The target was an HTH crp-type domain-containing protein.

Target sequence: MALTSADERFLSETLSFWKDLTQGQKDNLKQIIVRKQFVAGEAMHSGSENCSGLFLLHTGQVRAYIISETGKEITLYRLFERDVCIFSASCMMKNISFDIFVEVEKETEAYLIPTAVFRKLSLESLPAQVFTNNLMASRFSDVMWIMEQALFTSLDKRLAGFLLEQLVIDGNDKLTITHEKIANHLGTAREVVTRMLKYFQMEGMVSLNRGTIDILDEKKLKDLVED

Starting minibinder sequence: GRAEEFILRAADAIQQRVDPDNRDAQQAFRDFRRAVREREPEEAQRKLNEIIGHLLEAFGDPERVDIVRAFFNFALGHAFN

Backbone model:
Amino acid sequence: MALTSADERFLSETLSFWKDLTQGQKDNLKQIIVRKQFVAGEAMHSGSENCSGLFLLHTGQVRAYIISETGKEITLYRLFERDVCIFSASCMMKNISFDIFVEVEKETEAYLIPTAVFRKLSLESLPAQVFTNNLMASRFSDVMWIMEQALFTSLDKRLAGFLLEQLVIDGNDKLTITHEKIANHLGTAREVVTRMLKYFQMEGMVSLNRGTIDILDEKKLKDLVED
Amino acid sequence: GRAEEFILRAADAIQQRVDPDNRDAQQAFRDFRRAVREREPEEAQRKLNEIIGHLLEAFGDPERVDIVRAFFNFALGHAFN
């Protein structure tokens, strides 16, 4: 399906190098780039498969995660509108002994730039190469931060930080995310999350209701994270 | 590259949290960083395994150590490509 002028506007706003491309390069990309649709729970990328390419998120939400040797999921970061998923271009990362997974969290629409096309473009365009390097640096910084949290931050602080982040993402102080999904984000067991949330409730930070976790004292949660 | 820088910074941060008098652990970290800098993937992996063992003994938290192993394996794959 051909890309519209609205699609091109999105590309130009999402890809900082777009304006530096020749018209021929732009025309070629517009002919090759396709729109993709994903439903919640669908895998956008699952490890060692041949890579699809870069996904530019138009709407929706995805999470990048790893699976430990014991089978626990640990969320590295989440991506939203106008973010670019680079790990779906895994063949640009030779000899990965460790799989990255990308799961769709809500219905998502994205633009796909096939890996071969993007690799060629990066060789031909210094701005595209700089874009790629900066994106990789940003993703590694996100991974570094999560690793430091997992090693040096207690689980109660990690949970409090997660709740504060989820509050921002949802835009609502009544969180509908399940204890199981929280555990998957944090790399722990559901019953551990439930026990800790009950402690937070006893301390007046949250209220646990049927199907929701209500944030009662955002400042107390922030103080816990900062301690 | 960026992956090498990440690995060396992460290893240094973790090493600072390990007992400085644990000579075997401290040496494993130094050997690991050397192997990464000298681009010796098999030696780096061997030293990472030693580090993981020391972390299990020191912190007694297999979930955290499992996470650390996952991150370093990810970063090593990137560093040697």
């Amino acid at each position: 399906m051909a890309l519209t002028s609205a699609d091109e506007r999105f590309l130009s706003e999402t890809l900082s190098f777009w304006k530096d491309l020749t018209q021929g390069q732009k025309d070629n990309l517009k002919q090759i780039i396709v729109r993709k649709q994903f439903v919640a729970g669908e895998a956008m990328h699952s490890g060692s498969e041949n890579c699809s390419g870069l996904f530019l998120l138009h709407t929706g939400q995805v999470r990048a995660y790893i699976i430990s040797e014991t089978g626990k999921e640990i969320t590295l970061y989440r991506l939203f509108e106008r973010d670019v998923c680079i790990f779906s271009a895994s063949c640009m990362m030779k000899n990965i002994s460790f799989d990255i997974f990308v799961e769709v969290e809500k219905e998502t629409e994205a633009y796909l730039i096939p890996t071969a096309v993007f690799r060629k473009l990066s060789l031909e365009s210094l701005p595209a190469q700089v874009f790629t390097n900066n994106l990789m640096a940003s993703r590694f910084s996100d991974v570094m931060w999560i690793m430091e949290q997992a090693l040096f931050t207690s689980l109660d602080k990690r949970l409090a930080g997660f709740l504060l982040e989820q509050l921002v993402i949802d835009g609502n102080d009544k969180l509908t995310i399940t204890h199981e999904k929280i555990a998957n984000h944090l790399g722990t067991a559901r019953e551990v999350v439930t026990r800790m949330l009950k402690y937070f409730q006893m301390e007046g930070m949250v209220s646990l209701n049927r199907g929701t976790i209500d944030i009662l004292d955002e400042k107390k949660l922030k103080d816990l994270v900062e301690d | 590259g960026r992956a090498e820088e990440f690995i060396l910074r992460a290893a240094d941060a973790i090493q600072q949290r390990v007992d400085p008098d644990n000579r075997d652990a401290q040496q494993a970290f130094r050997d690991f960083r050397r192997a990464v800098r000298e681009r010796e993937p098999e030696e780096a992996q061997r030293k990472l395994n030693e580090i993981i063992g020391h972390l299990l003994e020191a912190f007694g938290d297999p979930e955290r150590v499992d996470i650390v192993r996952a991150f370093f394996n990810f970063a090593l794959g990137h560093a040697f490509n």

All structures and binding outcomes described here were predicted by computation, and none was measured.

## Round 1: positions 6, 9 and 70

The starting binder, serving as the first reference, received F6->M, R9->W and A70->Y. In its helix 1, F6 lay against target V143 and M144, while R9 only grazed M144. In helix 4, A70 touched target I66. Predicted binding was weaker, and the mutations were dropped. The variant could not be placed reliably on the target, so contacts offered no explanation, and no single mutation could be blamed.

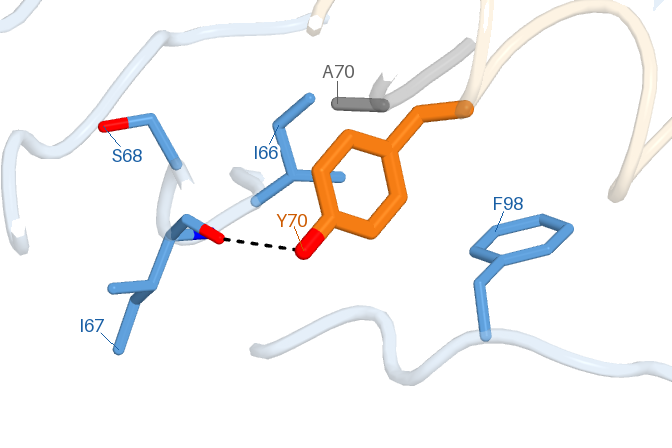
Binder A70->Y with target I66, I67, S68 and F98, showing the old side chain in gray, the new one in orange and target residues in blue. Only one of the repeated predictions is pictured each time, with dashes for its possible hydrogen bonds; the text follows the consensus of the predictions, so the two can differ.

## Round 2: position 16

Q16->E put a negative charge on a helix 1 position that had no consistent target contact. The variant scored level with the reference and was not kept. E16 also stayed clear of the target, which probably explained the indifference, despite some shifted contacts elsewhere.

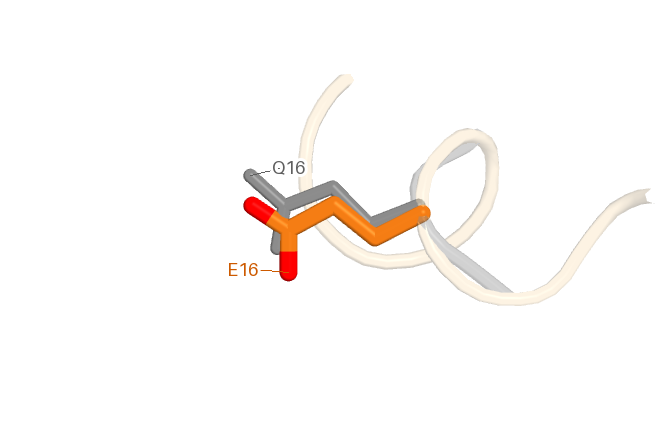
Binder Q16->E, with the old binder overlaid on the new pose and no target residue near enough to draw.

## Round 3: position 71

F71->L replaced a helix 4 ring that touched target I66, L76, V143, I146 and M147. The predicted gain was large, and this variant became the reference. Of those partners, L71 retained only I146 and M147, while binder R2 picked up target N133 and M136, and binder E63 reached target T188. A smaller hydrophobic side chain may have let the whole binder settle better, even though it touched less itself.

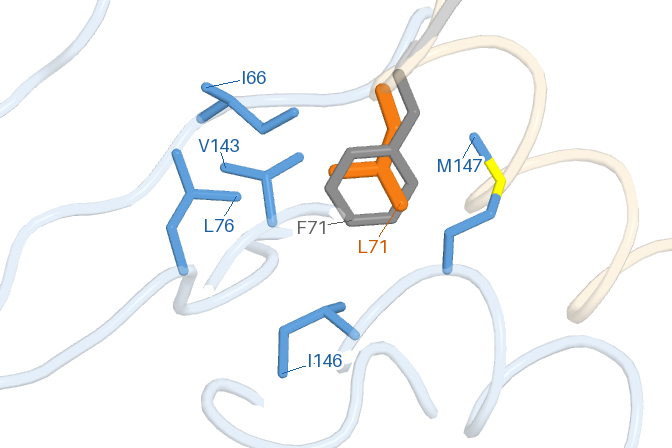
Binder F71->L with target I66, L76, V143, I146 and M147.

## Round 4: position 13

A13->L enlarged a helix 1 residue that only brushed target M144. The mutation was expected to enhance affinity greatly, and it joined L71 in the reference. L13 reached target E148 and F152. Nearby, binder R17 gained a hydrogen bond to the backbone of target L151, which binder L55 now also touched. Leucine probably filled space that alanine had left empty.

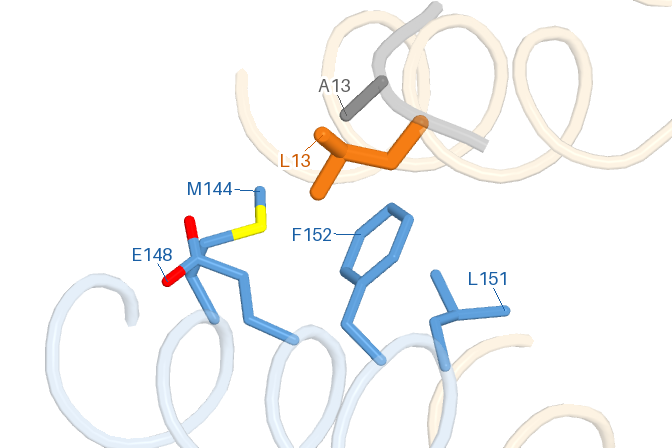
Binder A13->L with target M144, E148, L151 and F152.

## Round 5: position 68

V68->F placed a ring in helix 4 where valine rested against target M147 and L151. It scored far below the reference, so valine stayed. F68 had the same partners, but binder L13 lost target F152, and binder R17 and L55 lost their new links to target L151. The ring may have wedged the neighboring helices away from this patch.

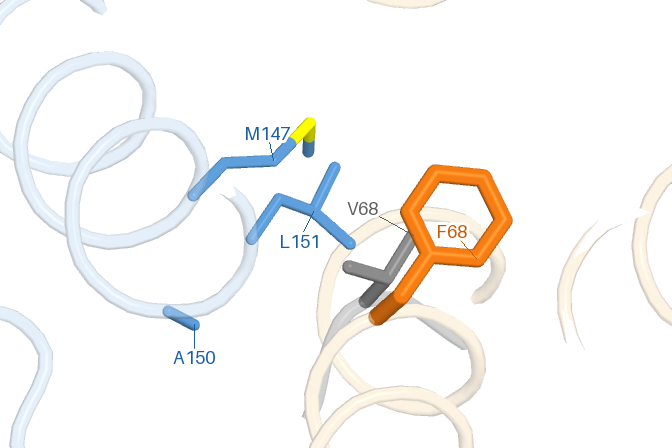
Binder V68->F with target M147, A150 and L151.

## Round 6: positions 13, 67 and 71

L13->V, I67->V and L71->R were tried together. L13 had touched target E148 and F152, I67 target I74 and A150, and L71 target I146 and M147. Predicted binding was much weaker, and the set was discarded. No dependable model of the complex emerged. Burying arginine among hydrophobic residues was a plausible cost, but its effect could not be separated from those of the two shortened side chains.

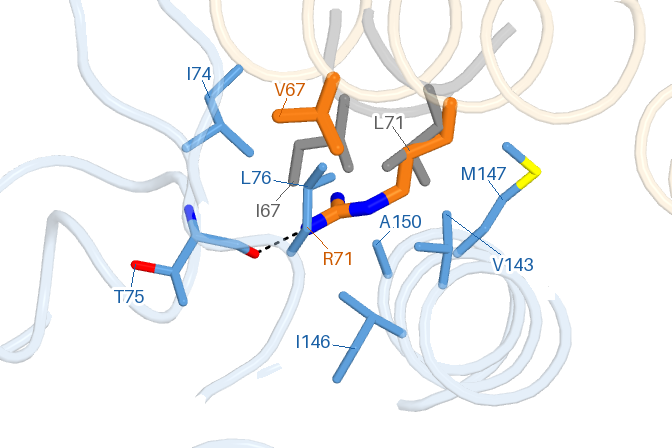
Binder L71->R and I67->V with target I74, L76, V143, I146, M147 and A150.

## Round 7: positions 10, 66 and 71

This round combined A10->N, D66->T and L71->Y. Binder A10 and L71 both met target M147, L71 also met target I146, and D66 formed hydrogen bonds with target S68 and T70. A large predicted loss left the reference unchanged. The binder's placement was too uncertain to interpret. Polar groups beside target M147 may have been unwelcome, as may the removal of the aspartate's carboxylate.

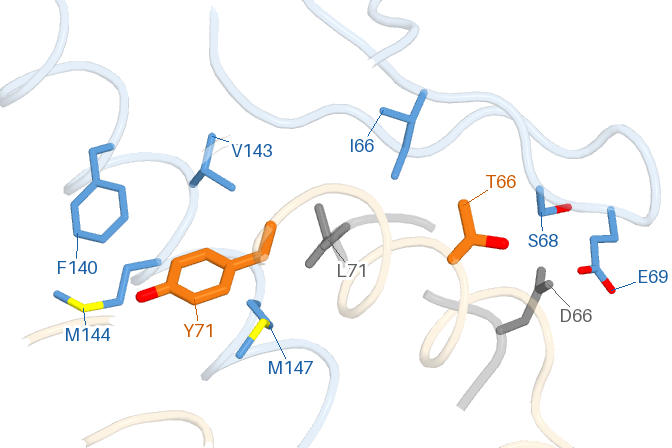
Binder L71->Y and D66->T with target I66, S68, E69, V143 and M147.

## Round 8: position 64

R64->L removed a helix 4 arginine that hydrogen-bonded to the backbone of target A150 and L151, close to the like charge of target R158. The mutation was predicted to destabilize the complex greatly and was not kept. L64 still touched target A150 and L151, but its side chain could not donate hydrogen bonds. Those bonds apparently mattered more than any relief from charge repulsion.

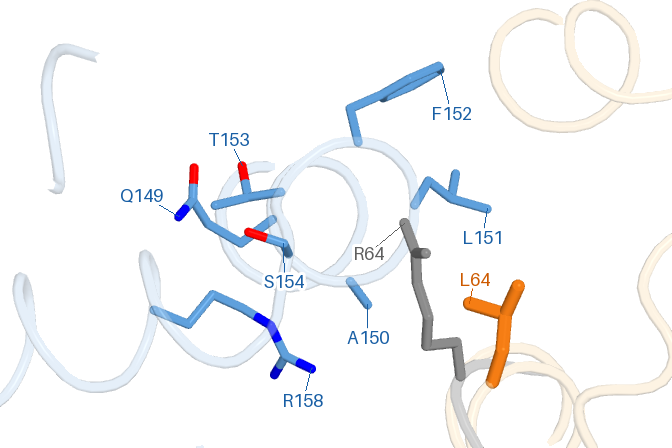
Binder R64->L with target A150, L151, T153 and R158.

## Round 9: positions 2, 64 and 78

R2->I, R64->A and H78->F came as a set. R2 had hydrogen-bonded to target N133 and touched M136 and A137, R64 had held the target backbone, and H78 had rested against target F87, M93 and F140. The variant scored below the reference and was set aside.

I2 added target F140, and F78 added target S90, I96, F98 and M136, whereas A64 hardly reached target A150. The wider hydrophobic contact may have partly offset the lost arginine bonds, although this combination could not establish that.

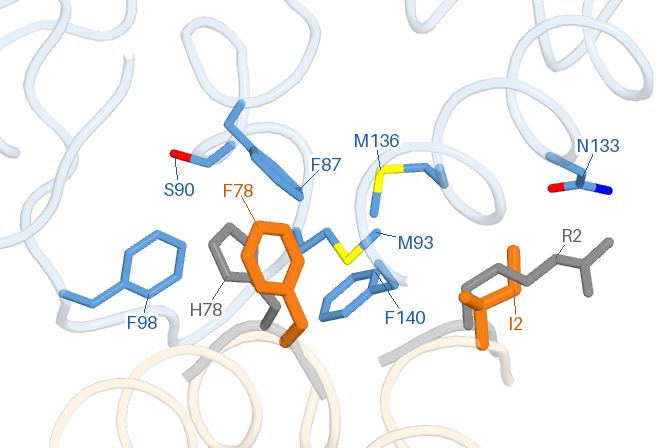
Binder H78->F and R2->I with target F87, S90, M93, F98, N133, M136 and F140.

## Round 10: position 14

I14->R changed a helix 1 residue that leaned on target L151. It was expected to reduce affinity sharply, so isoleucine remained. The prediction gave no trustworthy arrangement from which to read new contacts. A long, charged side chain was probably a poor partner for the target's leucine.

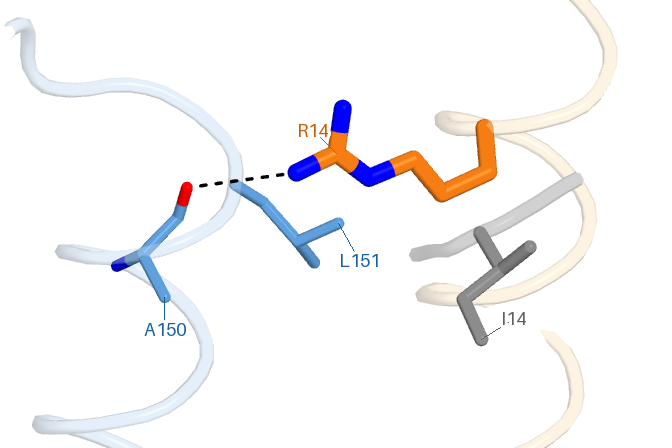
Binder I14->R with target A150 and L151.

## Round 11: positions 64, 66 and 78

R64->E, D66->N and H78->W all fell in helix 4. R64 had bonded to the backbone of target A150 and L151, D66 had bonded to target S68 and T70, and H78 had touched target F87, M93 and F140. The predicted loss was large, and none was carried forward.

E64 had no lasting target contact, and N66 only skimmed target S68, E69 and T70. W78 added target M136 and R139, while binder R2 lost its partners. Giving up both hydrogen-bonding sites was a likely cause, though the bulky tryptophan may have contributed.

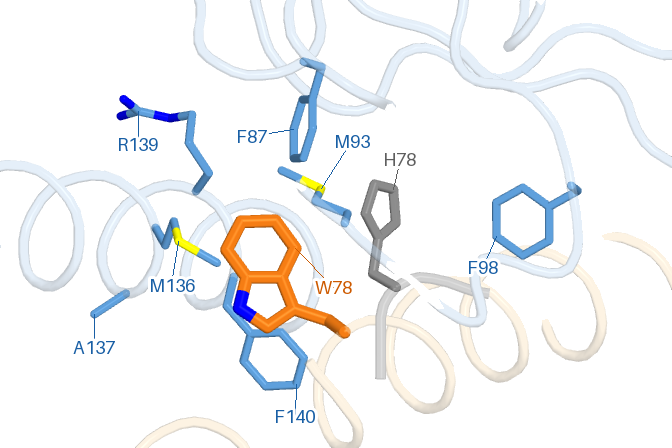
Binder H78->W with target F87, M93, M136, R139 and F140.

## Round 12: position 59

F59->M exchanged a helix 3 ring lying against target L151 for a flexible chain. Predicted binding was essentially unchanged, and the reference stood. M59 touched the same leucine, suggesting that either hydrophobic side chain could cover it.

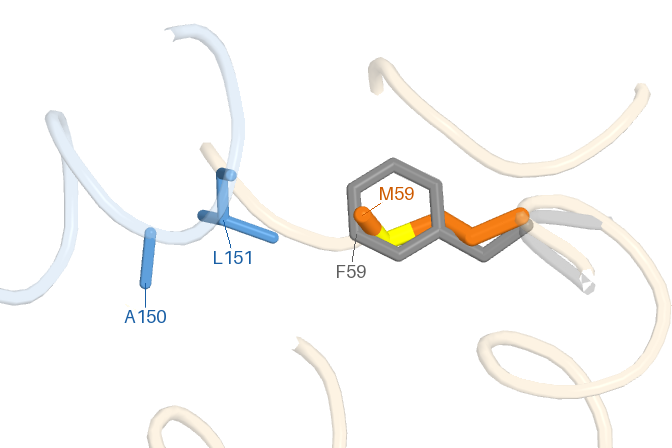
Binder F59->M with target A150 and L151.

## Round 13: position 2

R2->E reversed the charge of the helix 1 residue that bonded to target N133 and touched M136 and A137. It scored about even with the reference and was not adopted. E2 lost the hydrogen bond but kept the other contacts, so neither that bond nor the positive charge seemed important.

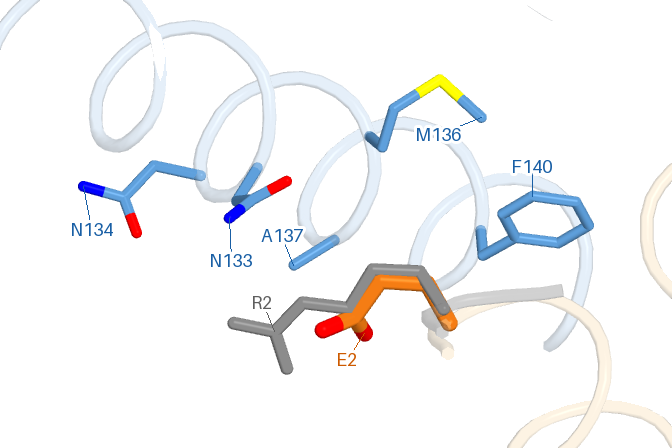
Binder R2->E with target N133, M136, A137 and F140.

## Round 14: position 3

A3->W introduced a large ring system where a helix 1 methyl group met target F140. Predicted binding was far weaker, and alanine was retained. W3 touched target M136 as well as F140, but binder R2 lost target N133 and M136, and binder F6 lost target M147. The added bulk may have pushed helix 1 out of position.

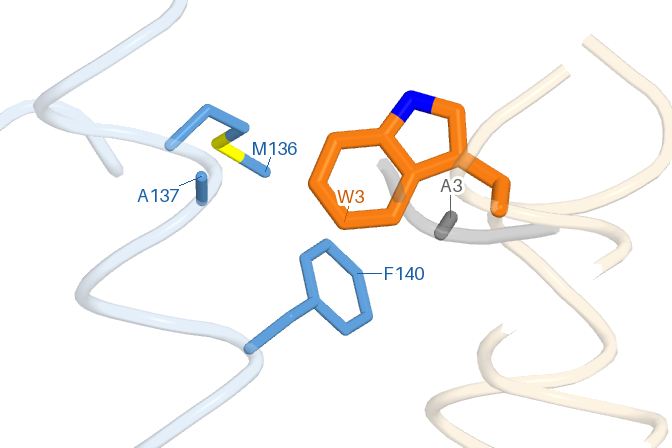
Binder A3->W with target M136, A137 and F140.

## Round 15: position 68

V68->M lengthened the side chain that faced target M147 and L151. This was predicted to destabilize the complex severely, and the mutation was dropped. M68 kept both partners, yet binder L55 lost target L151, as it had with F68. Since a flexible chain fared as poorly as a ring, the site probably had little room beyond a valine.

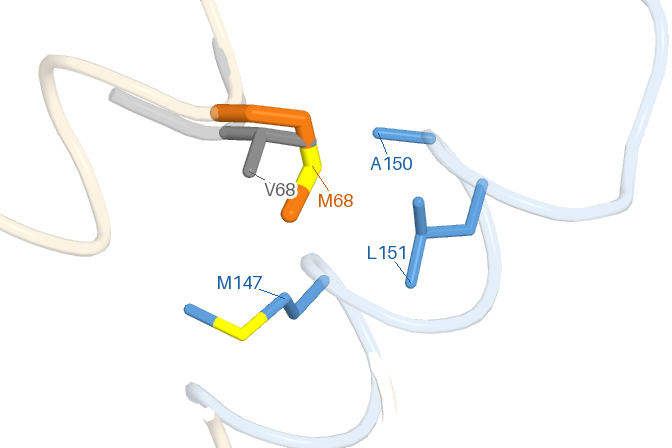
Binder V68->M with target M147, A150 and L151.

## Round 16: positions 59, 72 and 75

F59->M was combined with F72->A and A75->L. F59 had touched target L151, while in helix 4, F72 had touched target M147 and A75 had just reached target F140. Predicted binding was stronger, and all three mutations entered the reference.

L75 settled against target F140 and V143, A72 nearly let go of target M147, and M59 stayed on target L151. Binder F6 and A10 gained contacts as R2 lost its own. Because F59->M alone had been neutral, moving bulk from position 72 to 75 was the likelier source of the gain, though neither of those mutations was tested alone.

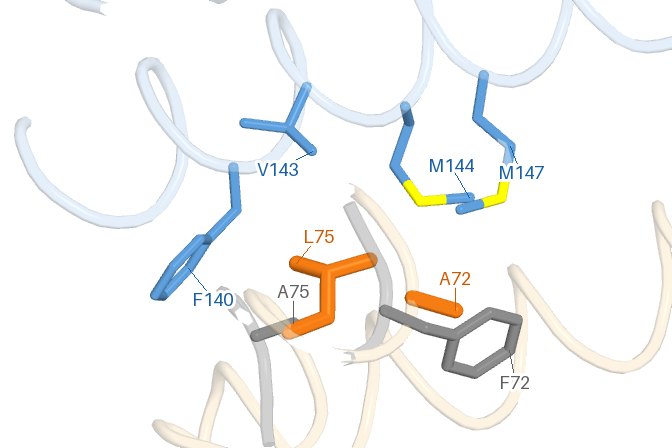
Binder A75->L and F72->A with target F140, V143, M144 and M147.

## What the predictions favored

The best design came from round 16. It carried A13->L, F59->M, F71->L, F72->A and A75->L, scored far above the start, and had a confidently predicted interface.

Final sequence: GRAEEFILRAADLIQQRVDPDNRDAQQAFRDFRRAVREREPEEAQRKLNEIIGHLLEAMGDPERVDIVRALANFLLGHAFN

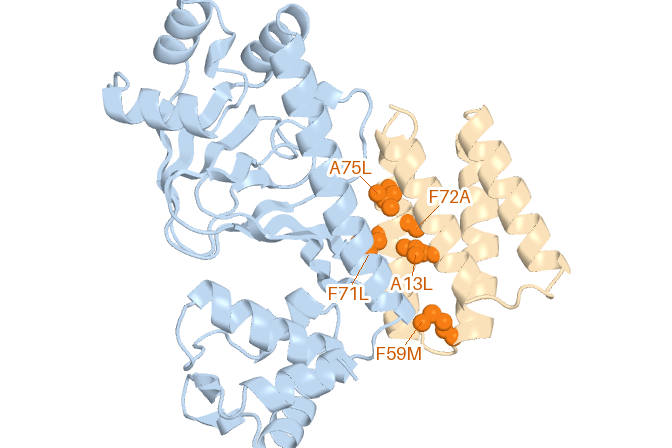
The whole final complex, with the target in pale blue, the binder in pale orange and side chains that differ from the start as orange spheres.

The predictions favored moderately sized hydrophobic side chains along the target helix running from F140 to F152. On the binder, that meant leucine at 13 and 71, each supported by a single mutation, and leucine at 75 with alanine at 72, supported only in combination. Target L151 was best covered by binder I14 and a compact V68, with either phenylalanine or methionine at 59. Binder F6 and F74 also made broad hydrophobic contact in the final model, though neither was tested alone.

Among polar residues, the predictions favored binder R64 for its hydrogen bonds to the target backbone. Binder D66, bonded to target S68 and T70, also seemed worth keeping, although it was only changed alongside other residues. Binder positions 2 and 16 tolerated glutamate.

The predictions argued against extra bulk at binder positions 3 and 68, arginine at 14, loss of arginine at 64 and, less certainly, polar or charged groups at 10 and 71. Fit appeared to matter more than how much of the target any one side chain touched.